# Mutating a nanobody against a family I36 peptidase inhibitor

The target, a family I36 peptidase inhibitor or one domain of it: MTRSPAVRRLTGVALAATAVTGLTLTTAGPASAATNKNGNVESGEFGLYYNSNYAGCVFDLLNSDGNFSGDYFRSSTSSQTCPGQGQSTDNNTASYWNRDVTAWEVYTKAGRAGIEGYLPLGYYGNASVTFKNEISSAYYF

The starting nanobody: QVQLQESGGGLVQPGGSLRLSCAASGSSFSSLTFGWYRQPPGKQREWVATINSDGETTYADSVKGRFAISRDNAKNTVYLQMNDLKPEDTAVYYCNAADEFLHSWGQGTQVTVSS

Backbone model:
């Protein structure tokens, strides 16, 4: 629903105002466009952090990801490192921030398999014992 | 497993304040994350604020500095203090309780900001 077009979603601040021109798929005002997997949780993304308490590198998802293997934590800037940088995101998440406008599901195995968890929009919390360092796929609604 | 009831909505003039309450009944209040959400007229529900089980809070940019979410685990109640209210804050406000396995919503309380 809120996932069409990947980088043209505005935060709740200005999206409708910029769409009046009849071009509904433009980037929003400054800093509103989200970039998948860039190490920064932008508005419209689901963030999966390496450490508890929203610390360390973050694996930021604009789109569903059916297999976390092959993705790696990265810093949002080339000039600084973050804890967990370079490690696989698979089985390596300790906290969440759902900055998306939809709920997200997390799974302990790739391909929407294993144990399912559900995180409403705005969710901000540490992974429970079932999910801490166990997540291998995630999907938005 | 958790039932939520919001209260404290009403009509207020721009610049005014309201305090919303969300009473929770059922199990496990202290381990849940709570949120306030709102649905403006003719629009989709949007996130306002979240308070996790450790009491840490985060806010939507549009309410930061004006709204404060809090929780009282002894009273099983979550609050939203809304200050400096603006017409765009007019909405039905919903409380949400969640963890990875549980998610529950209240019925909502109407907040109207109008001169």
């Amino acid at each position: 629903m809120t996932r069409s077009p990947a980088v043209r979603r505005l935060t709740g601040v200005a999206l409708a105002a910029t769409a009046v021109t009849g071009l509904t798929l433009t980037t929003a005002g400054p800093a509103s466009a989200a970039t998948n997997k860039n190490g920064n949780v932008e508005s419209g993304e689901f963030g999966l952090y390496y450490n508890s308490n929203y610390a360390g590198c973050v694996f930021d998802l604009l789109n569903s990801d059916g297999n976390f293997s092959g993705d790696y934590f990265r810093s949002s800037t080339s000039s600084q490192t973050c804890p967990g940088q370079g490690q696989s995101t698979d089985n390596n998440t300790a906290s969440y921030w759902n900055r998306d406008v939809t709920a997200w599901e997390v799974y302990t195995k790739a391909g929407r398999a294993g144990i399912e968890g559900y995180l409403p929009l705005g969710y901000y919390g540490n992974a429970s014992v079932t999910f801490k360092n166990e997540i291998s796929s995630a999907y938005y609604f | 497993q958790v039932q939520l009831q919001e209260s404290g909505g009403g009509l207020v003039q721009p610049g005014g304040s309201l305090r919303l309450s969300c009473a929770a009944s059922g199990s496990s209040f202290s381990s849940l994350t709570f949120g306030w959400y709102r649905q403006p007229p003719g629009k989709q529900r949007e996130w306002v604020a979240t308070i996790n089980s450790d009491g840490e809070t985060t806010y939507a940019d549009s309410v930061k500095g004006r709204f404060a979410i809090s929780r009282d685990n002894a009273k099983n109640t979550v609050y939203l203090q809304m200050n400096d209210l603006k017409p765009e804050d007019t909405a039905v406000y919903y409380c949400n309780a969640a963890d990875e396995f549980l998610h529950s919503w209240g019925q909502g309380t109407q907040v109207t900001v109008s001169s």

The site comprises target strands bearing Tyr96, Trp97, Tyr118 and Gly122 to Asn126, with loops that contribute Tyr54, Pro120, Leu121, Ser128 and Phe131. Numbering is sequential along each chain rather than by antibody convention. All structures and binding outcomes here are computed, and none has been tested experimentally.

## 1. Thr58 to Ile

Binder Thr58, in CDR2, rests against target Tyr124. With Ile in its place, the mutant is predicted to bind better than the starting design, and it becomes the current lead. Ile58 touches both Tyr124 and target Trp97, and these aromatic rings probably favor its nonpolar surface over a hydroxyl.

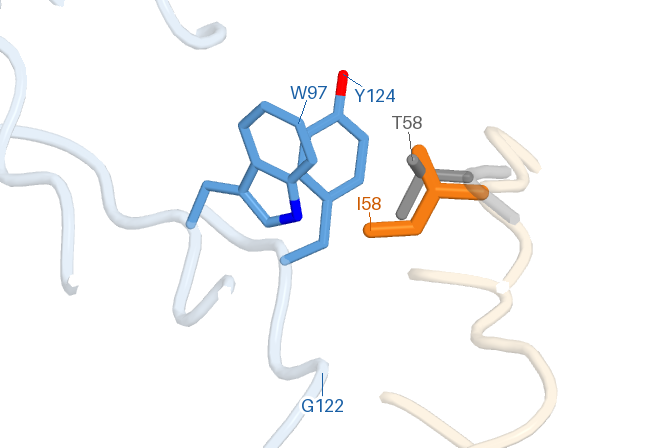
Thr58 to Ile near Trp97 and Tyr124, with the old side chain gray, the new one orange and target residues blue. Each close-up shows one of several predicted models, with close polar atoms joined by dashes; the description keeps to bonds found in a majority of the models.

## 2. Ile58 to His

Binder Ile58, lying against target Trp97 and Tyr124, becomes His. Set against the current lead, the mutant binds more weakly in the prediction. His58 keeps both neighbors and adds a hydrogen bond to Tyr124, which may not repay the cost of burying a polar ring.

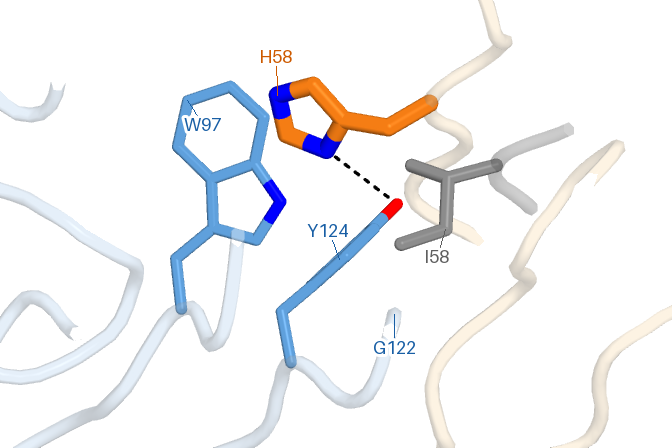
Ile58 to His beside target Trp97 and Tyr124.

## 3. Glu56 to Gly and His103 to Asn

In the binder, CDR2's Glu56 grazes target Tyr54 and Tyr124, while CDR3's His103 leans on Tyr118. This mutant is predicted to outperform the current lead and replaces it. Gly56 only brushes Tyr124, Asn103 retains Tyr118, and binder Asn52 now reaches Tyr124. CDR2 may settle closer, but neither mutation can be credited alone.

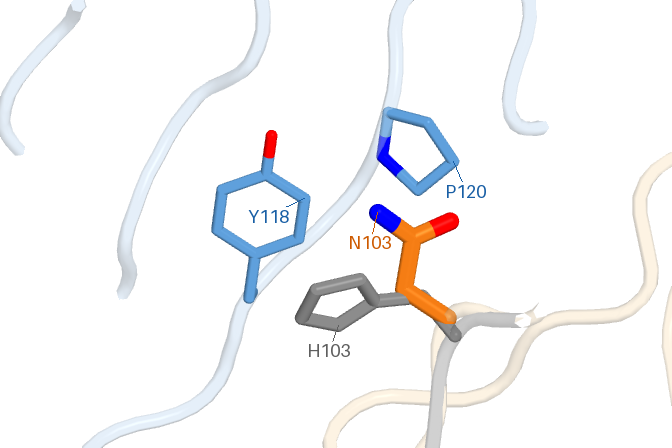
His103 to Asn beside target Tyr118 and Pro120.

## 4. Thr33 to Leu and Thr57 to Gln

Binder Thr33, in CDR1, contacts and hydrogen-bonds to target Tyr123; Thr57, in CDR2, skims Tyr124. Predicted affinity is about unchanged, so the current lead stays. Leu33 trades the hydrogen bond for contact with both tyrosines, and Gln57 makes no lasting contact. Binder Asn52 gains a bond to the Tyr124 backbone while Thr50 loses touch with that residue, so gains and losses may cancel.

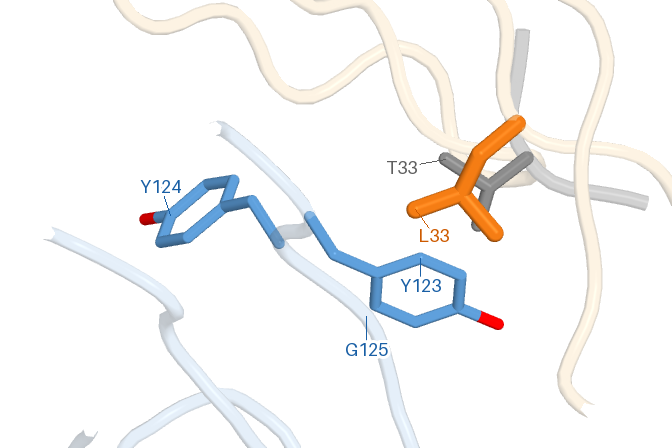
Thr33 to Leu near target Tyr123 and Tyr124.

## 5. Thr50 to Val and Asn103 to Lys

Binder Thr50, in CDR2, hydrogen-bonds to the target's Gly122 backbone and touches Tyr124; Asn103 meets Tyr118. The pair is a large predicted setback. Val50 touches Gly122 but has no hydroxyl to bond with it, Lys103 hardly reaches Tyr118, and binder positions 50 and 52 both lose Tyr124. The missing bond is a plausible cause, though either mutation could be responsible.

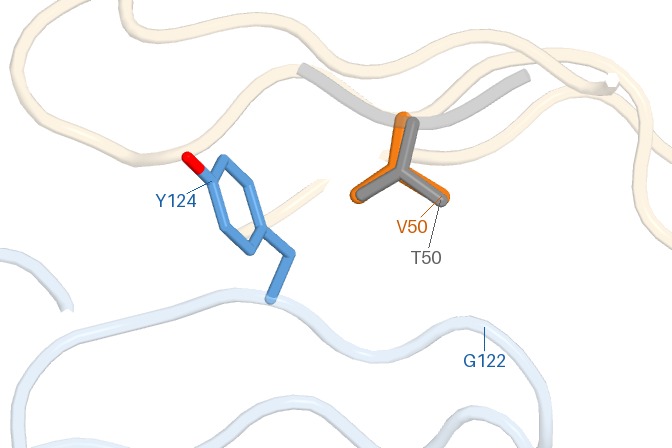
Thr50 to Val near target Gly122 and Tyr124.

## 6. Thr50 to Asn and Asp99 to Leu

Binder Thr50, the partner of target Gly122 and Tyr124, changes alongside CDR3's Asp99, which grazes Tyr118 and Tyr123. Modelled binding appears greatly diminished. Asn50 bonds to the target's Leu121 backbone instead, while Leu99 remains peripheral. Both substitutions at 50 thus forfeit the Gly122 bond, suggesting that it matters, although neither is tested alone.

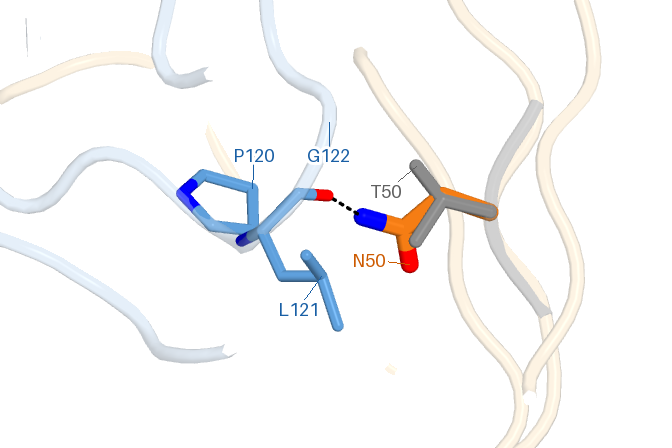
Thr50 to Asn near target Leu121 and Gly122, with the old binder superposed on the new pose.

## 7. Glu100 to Asp

Binder Glu100, in CDR3, hydrogen-bonds to target Tyr96 and to Ser128's side chain and backbone, touches Phe131, and pairs backbones with Tyr118. The Asp mutant is predicted to bind worse. It keeps all these interactions and adds target Leu119, so the contacts do not explain the loss. A shorter side chain may reach the same partners only under strain.

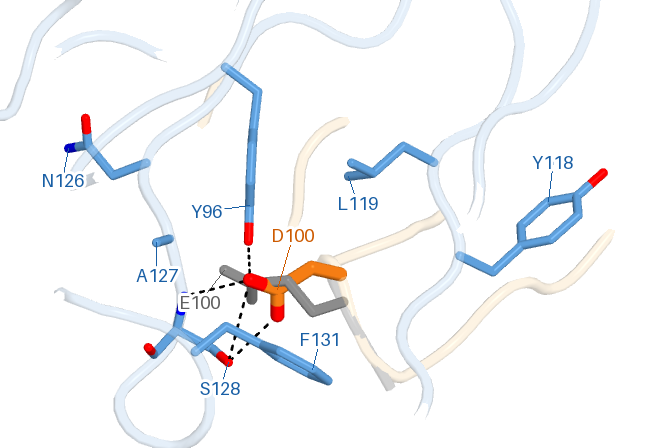
Glu100 to Asp near target Tyr96, Leu119 and Ser128, with the old binder superposed on the new pose.

## 8. Phe101 to Glu

Binder Phe101, in CDR3, covers target Ile115, Thr130 and Phe131. The mutant and the current lead bind about equally in the prediction, and the lead is kept. Glu101 retains only Phe131, while binder Glu100 gains target Leu119. The aromatic ring apparently contributes less than its contacts suggest.

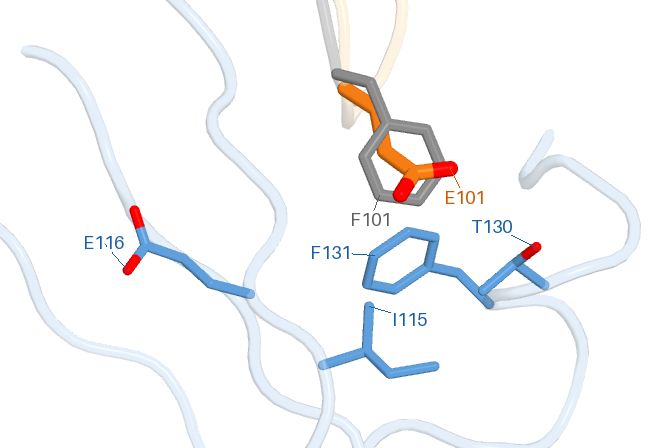
Phe101 to Glu near target Ile115, Thr130 and Phe131.

## 9. Asp54 to Ile and Ala98 to Tyr

Binder Asp54, in CDR2, lightly touches target Asn53 and Asn126; Ala98, in CDR3, nestles against Pro120 and Tyr123. This mutant is predicted to fall far short of the current lead. Ile54 now lies against Asn53, and Tyr98 keeps alanine's neighbors. Crowding at 98 or a greasy group in polar surroundings at 54 could be responsible, but the contacts do not settle it.

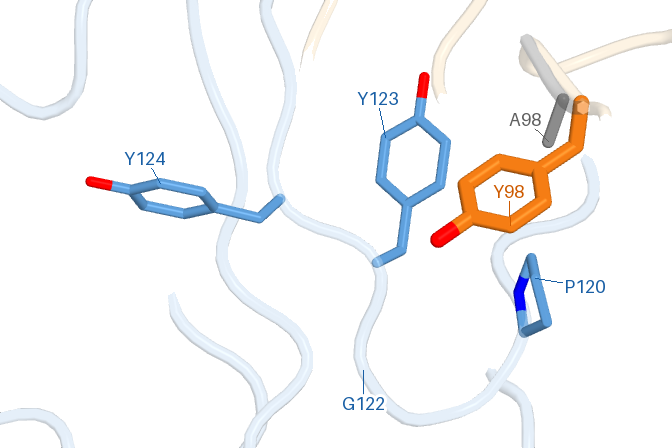
Ala98 to Tyr near target Pro120 and Tyr123.

## 10. Thr33 to Ser and Ile58 to Thr

Binder Thr33 engages target Tyr123, and Ile58 meets Trp97 and Tyr124. The mutant shows a large loss of predicted affinity. Ser33 still touches Tyr123 but bonds to the Tyr124 backbone instead, and Thr58 keeps both aromatic neighbors. Reversing the first mutation probably contributes, through lost nonpolar surface, though the serine's share is unknown.

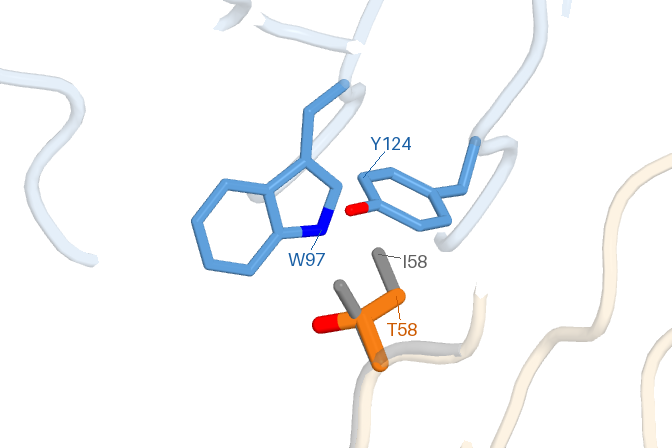
Ile58 to Thr beside target Trp97 and Tyr124, with the old binder superposed on the new pose.

## 11. Ile58 to Val

Binder Ile58, against target Trp97 and Tyr124, is shortened to Val. The predicted change is neutral, and Ile is retained. Val58 reaches both rings. Since valine resembles threonine in shape, nonpolar character seems to matter more here than length.

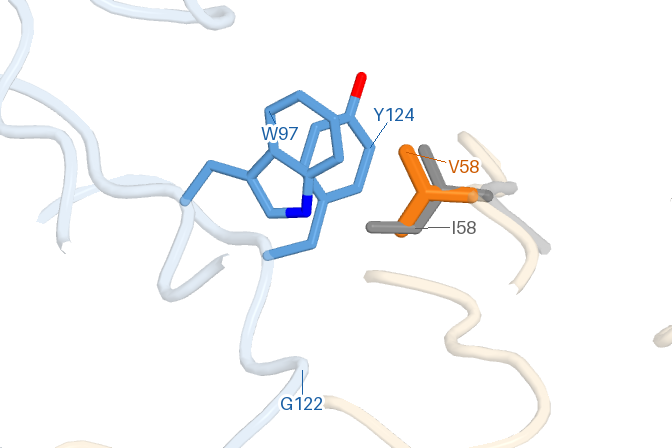
Ile58 to Val beside target Trp97 and Tyr124.

## 12. Asn52 to Asp

Binder Asn52, in CDR2, hydrogen-bonds to target Tyr54 and touches Tyr124. With Asp here, modelled binding appears enhanced, and this mutant becomes the current lead. The contacts are unchanged, but a carboxylate may accept a stronger hydrogen bond from the tyrosine hydroxyl than an amide does.

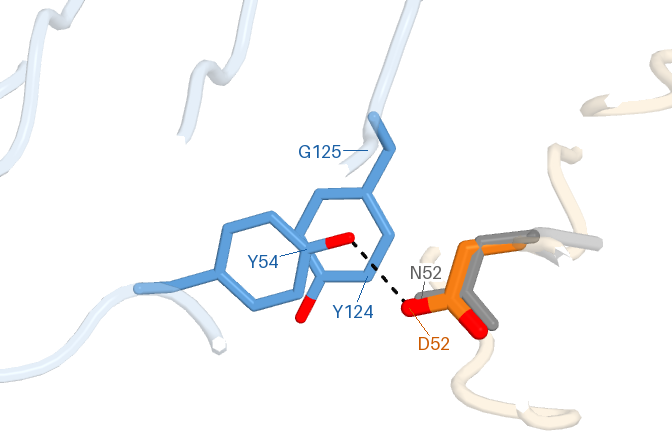
Asn52 to Asp near target Tyr54 and Tyr124.

## 13. Thr33 to Asp

In the current lead, binder Thr33 touches target Tyr123 and bonds to the Tyr124 backbone. The Asp mutant is predicted to bind worse. Asp33 keeps Tyr123 and bonds to it instead, while binder Trp47 gains a bond to the target's Gly122 backbone. Burying a charge beside the ring may cost more than these bonds return.

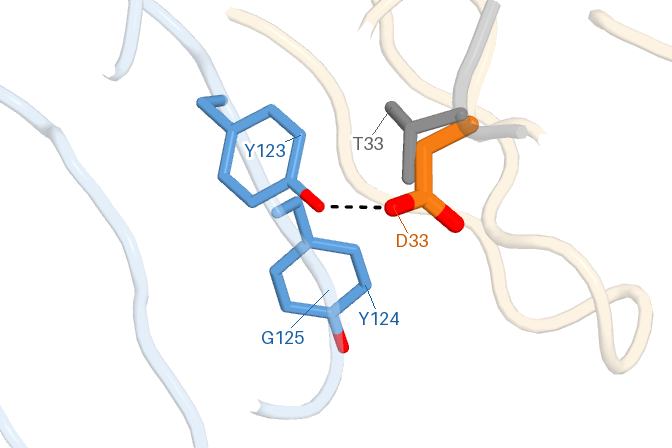
Thr33 to Asp near target Tyr123 and Tyr124.

## 14. Glu100 to Asp with Asp52 present

Binder Glu100, still bonded to target Tyr96, Tyr118 and Ser128, is shortened again. Relative to the current lead, predicted binding is far weaker. This time the mutant has no reliable placement, so its contacts cannot be read. Both Asp mutants suggest that glutamate's reach matters, though the steeper loss here is unexplained.

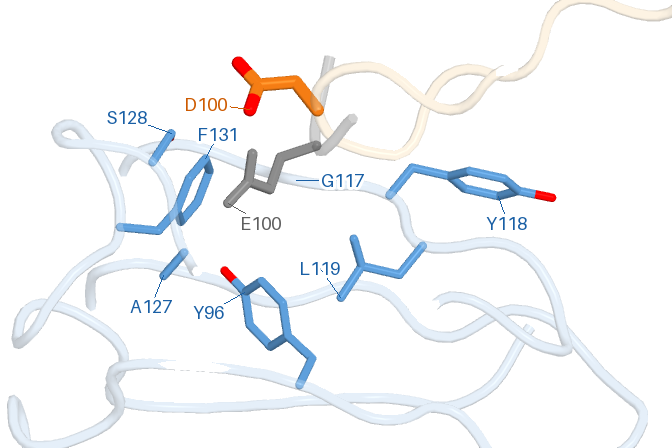
Glu100 to Asp near target Tyr96 and Ser128, with the mutant superposed on the earlier design's pose.

## 15. Glu100 to Trp

Binder Glu100, whose side chain links target Tyr96 and Ser128 beside Phe131, becomes Trp. The mutant is predicted to trail the current lead badly, and its binding mode is uncertain. A bulky indole probably cannot reproduce the carboxylate's hydrogen bonds.

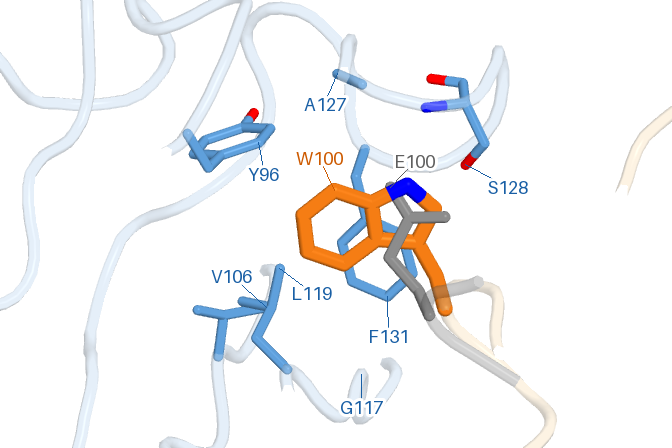
Glu100 to Trp near target Tyr96, Ser128 and Phe131.

## 16. Glu100 to Val

The same binder residue, partner to target Tyr96 and Ser128, becomes Val. Predicted affinity drops sharply, again without a trustworthy pose. Valine has neither glutamate's length nor its acidic tip, and this site appears to need both.

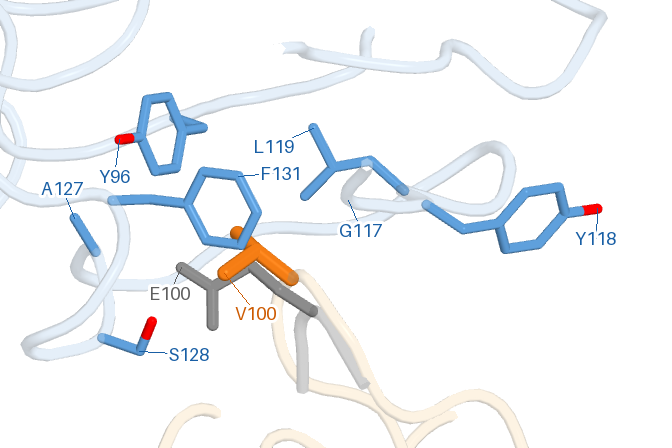
Glu100 to Val near target Tyr96, Ser128 and Phe131.

## What the target favors

The best design overall is mutant 12: QVQLQESGGGLVQPGGSLRLSCAASGSSFSSLTFGWYRQPPGKQREWVATIDSDGGTIYADSVKGRFAISRDNAKNTVYLQMNDLKPEDTAVYYCNAADEFLNSWGQGTQVTVSS

It carries Thr58 to Ile, Glu56 to Gly, His103 to Asn and Asn52 to Asp. Its modelled interface is confident, and it is predicted to bind far better than the starting design.

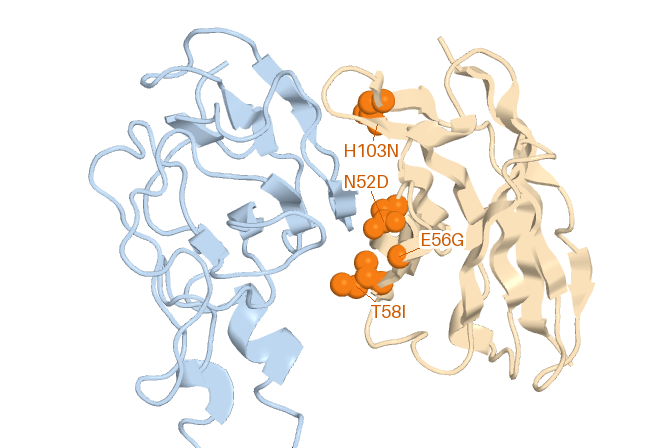
The final complex, with the target pale blue, the binder pale orange and side chains differing from the start as orange spheres.

The predictions favor Glu at binder position 100, reaching target Tyr96 and Ser128; Asp at 52, facing Tyr54; and Ile or Val at 58, against Trp97 and Tyr124. They support keeping Thr33 beside Tyr123 and, on the evidence of paired mutations only, Thr50 for its Gly122 bond, a small Ala98, and Gly56 with Asn103. The binder's framework residues Tyr37 and Trp47 meet target Leu121 and Gly122 but remain untested, while position 101 tolerates losing its ring.

The predictions disfavor shortening Glu100 or making it hydrophobic, placing polar side chains at 58, and putting an acid at 33. Extra contacts alone are a poor guide: the side chain's chemistry and reach must suit its target partners.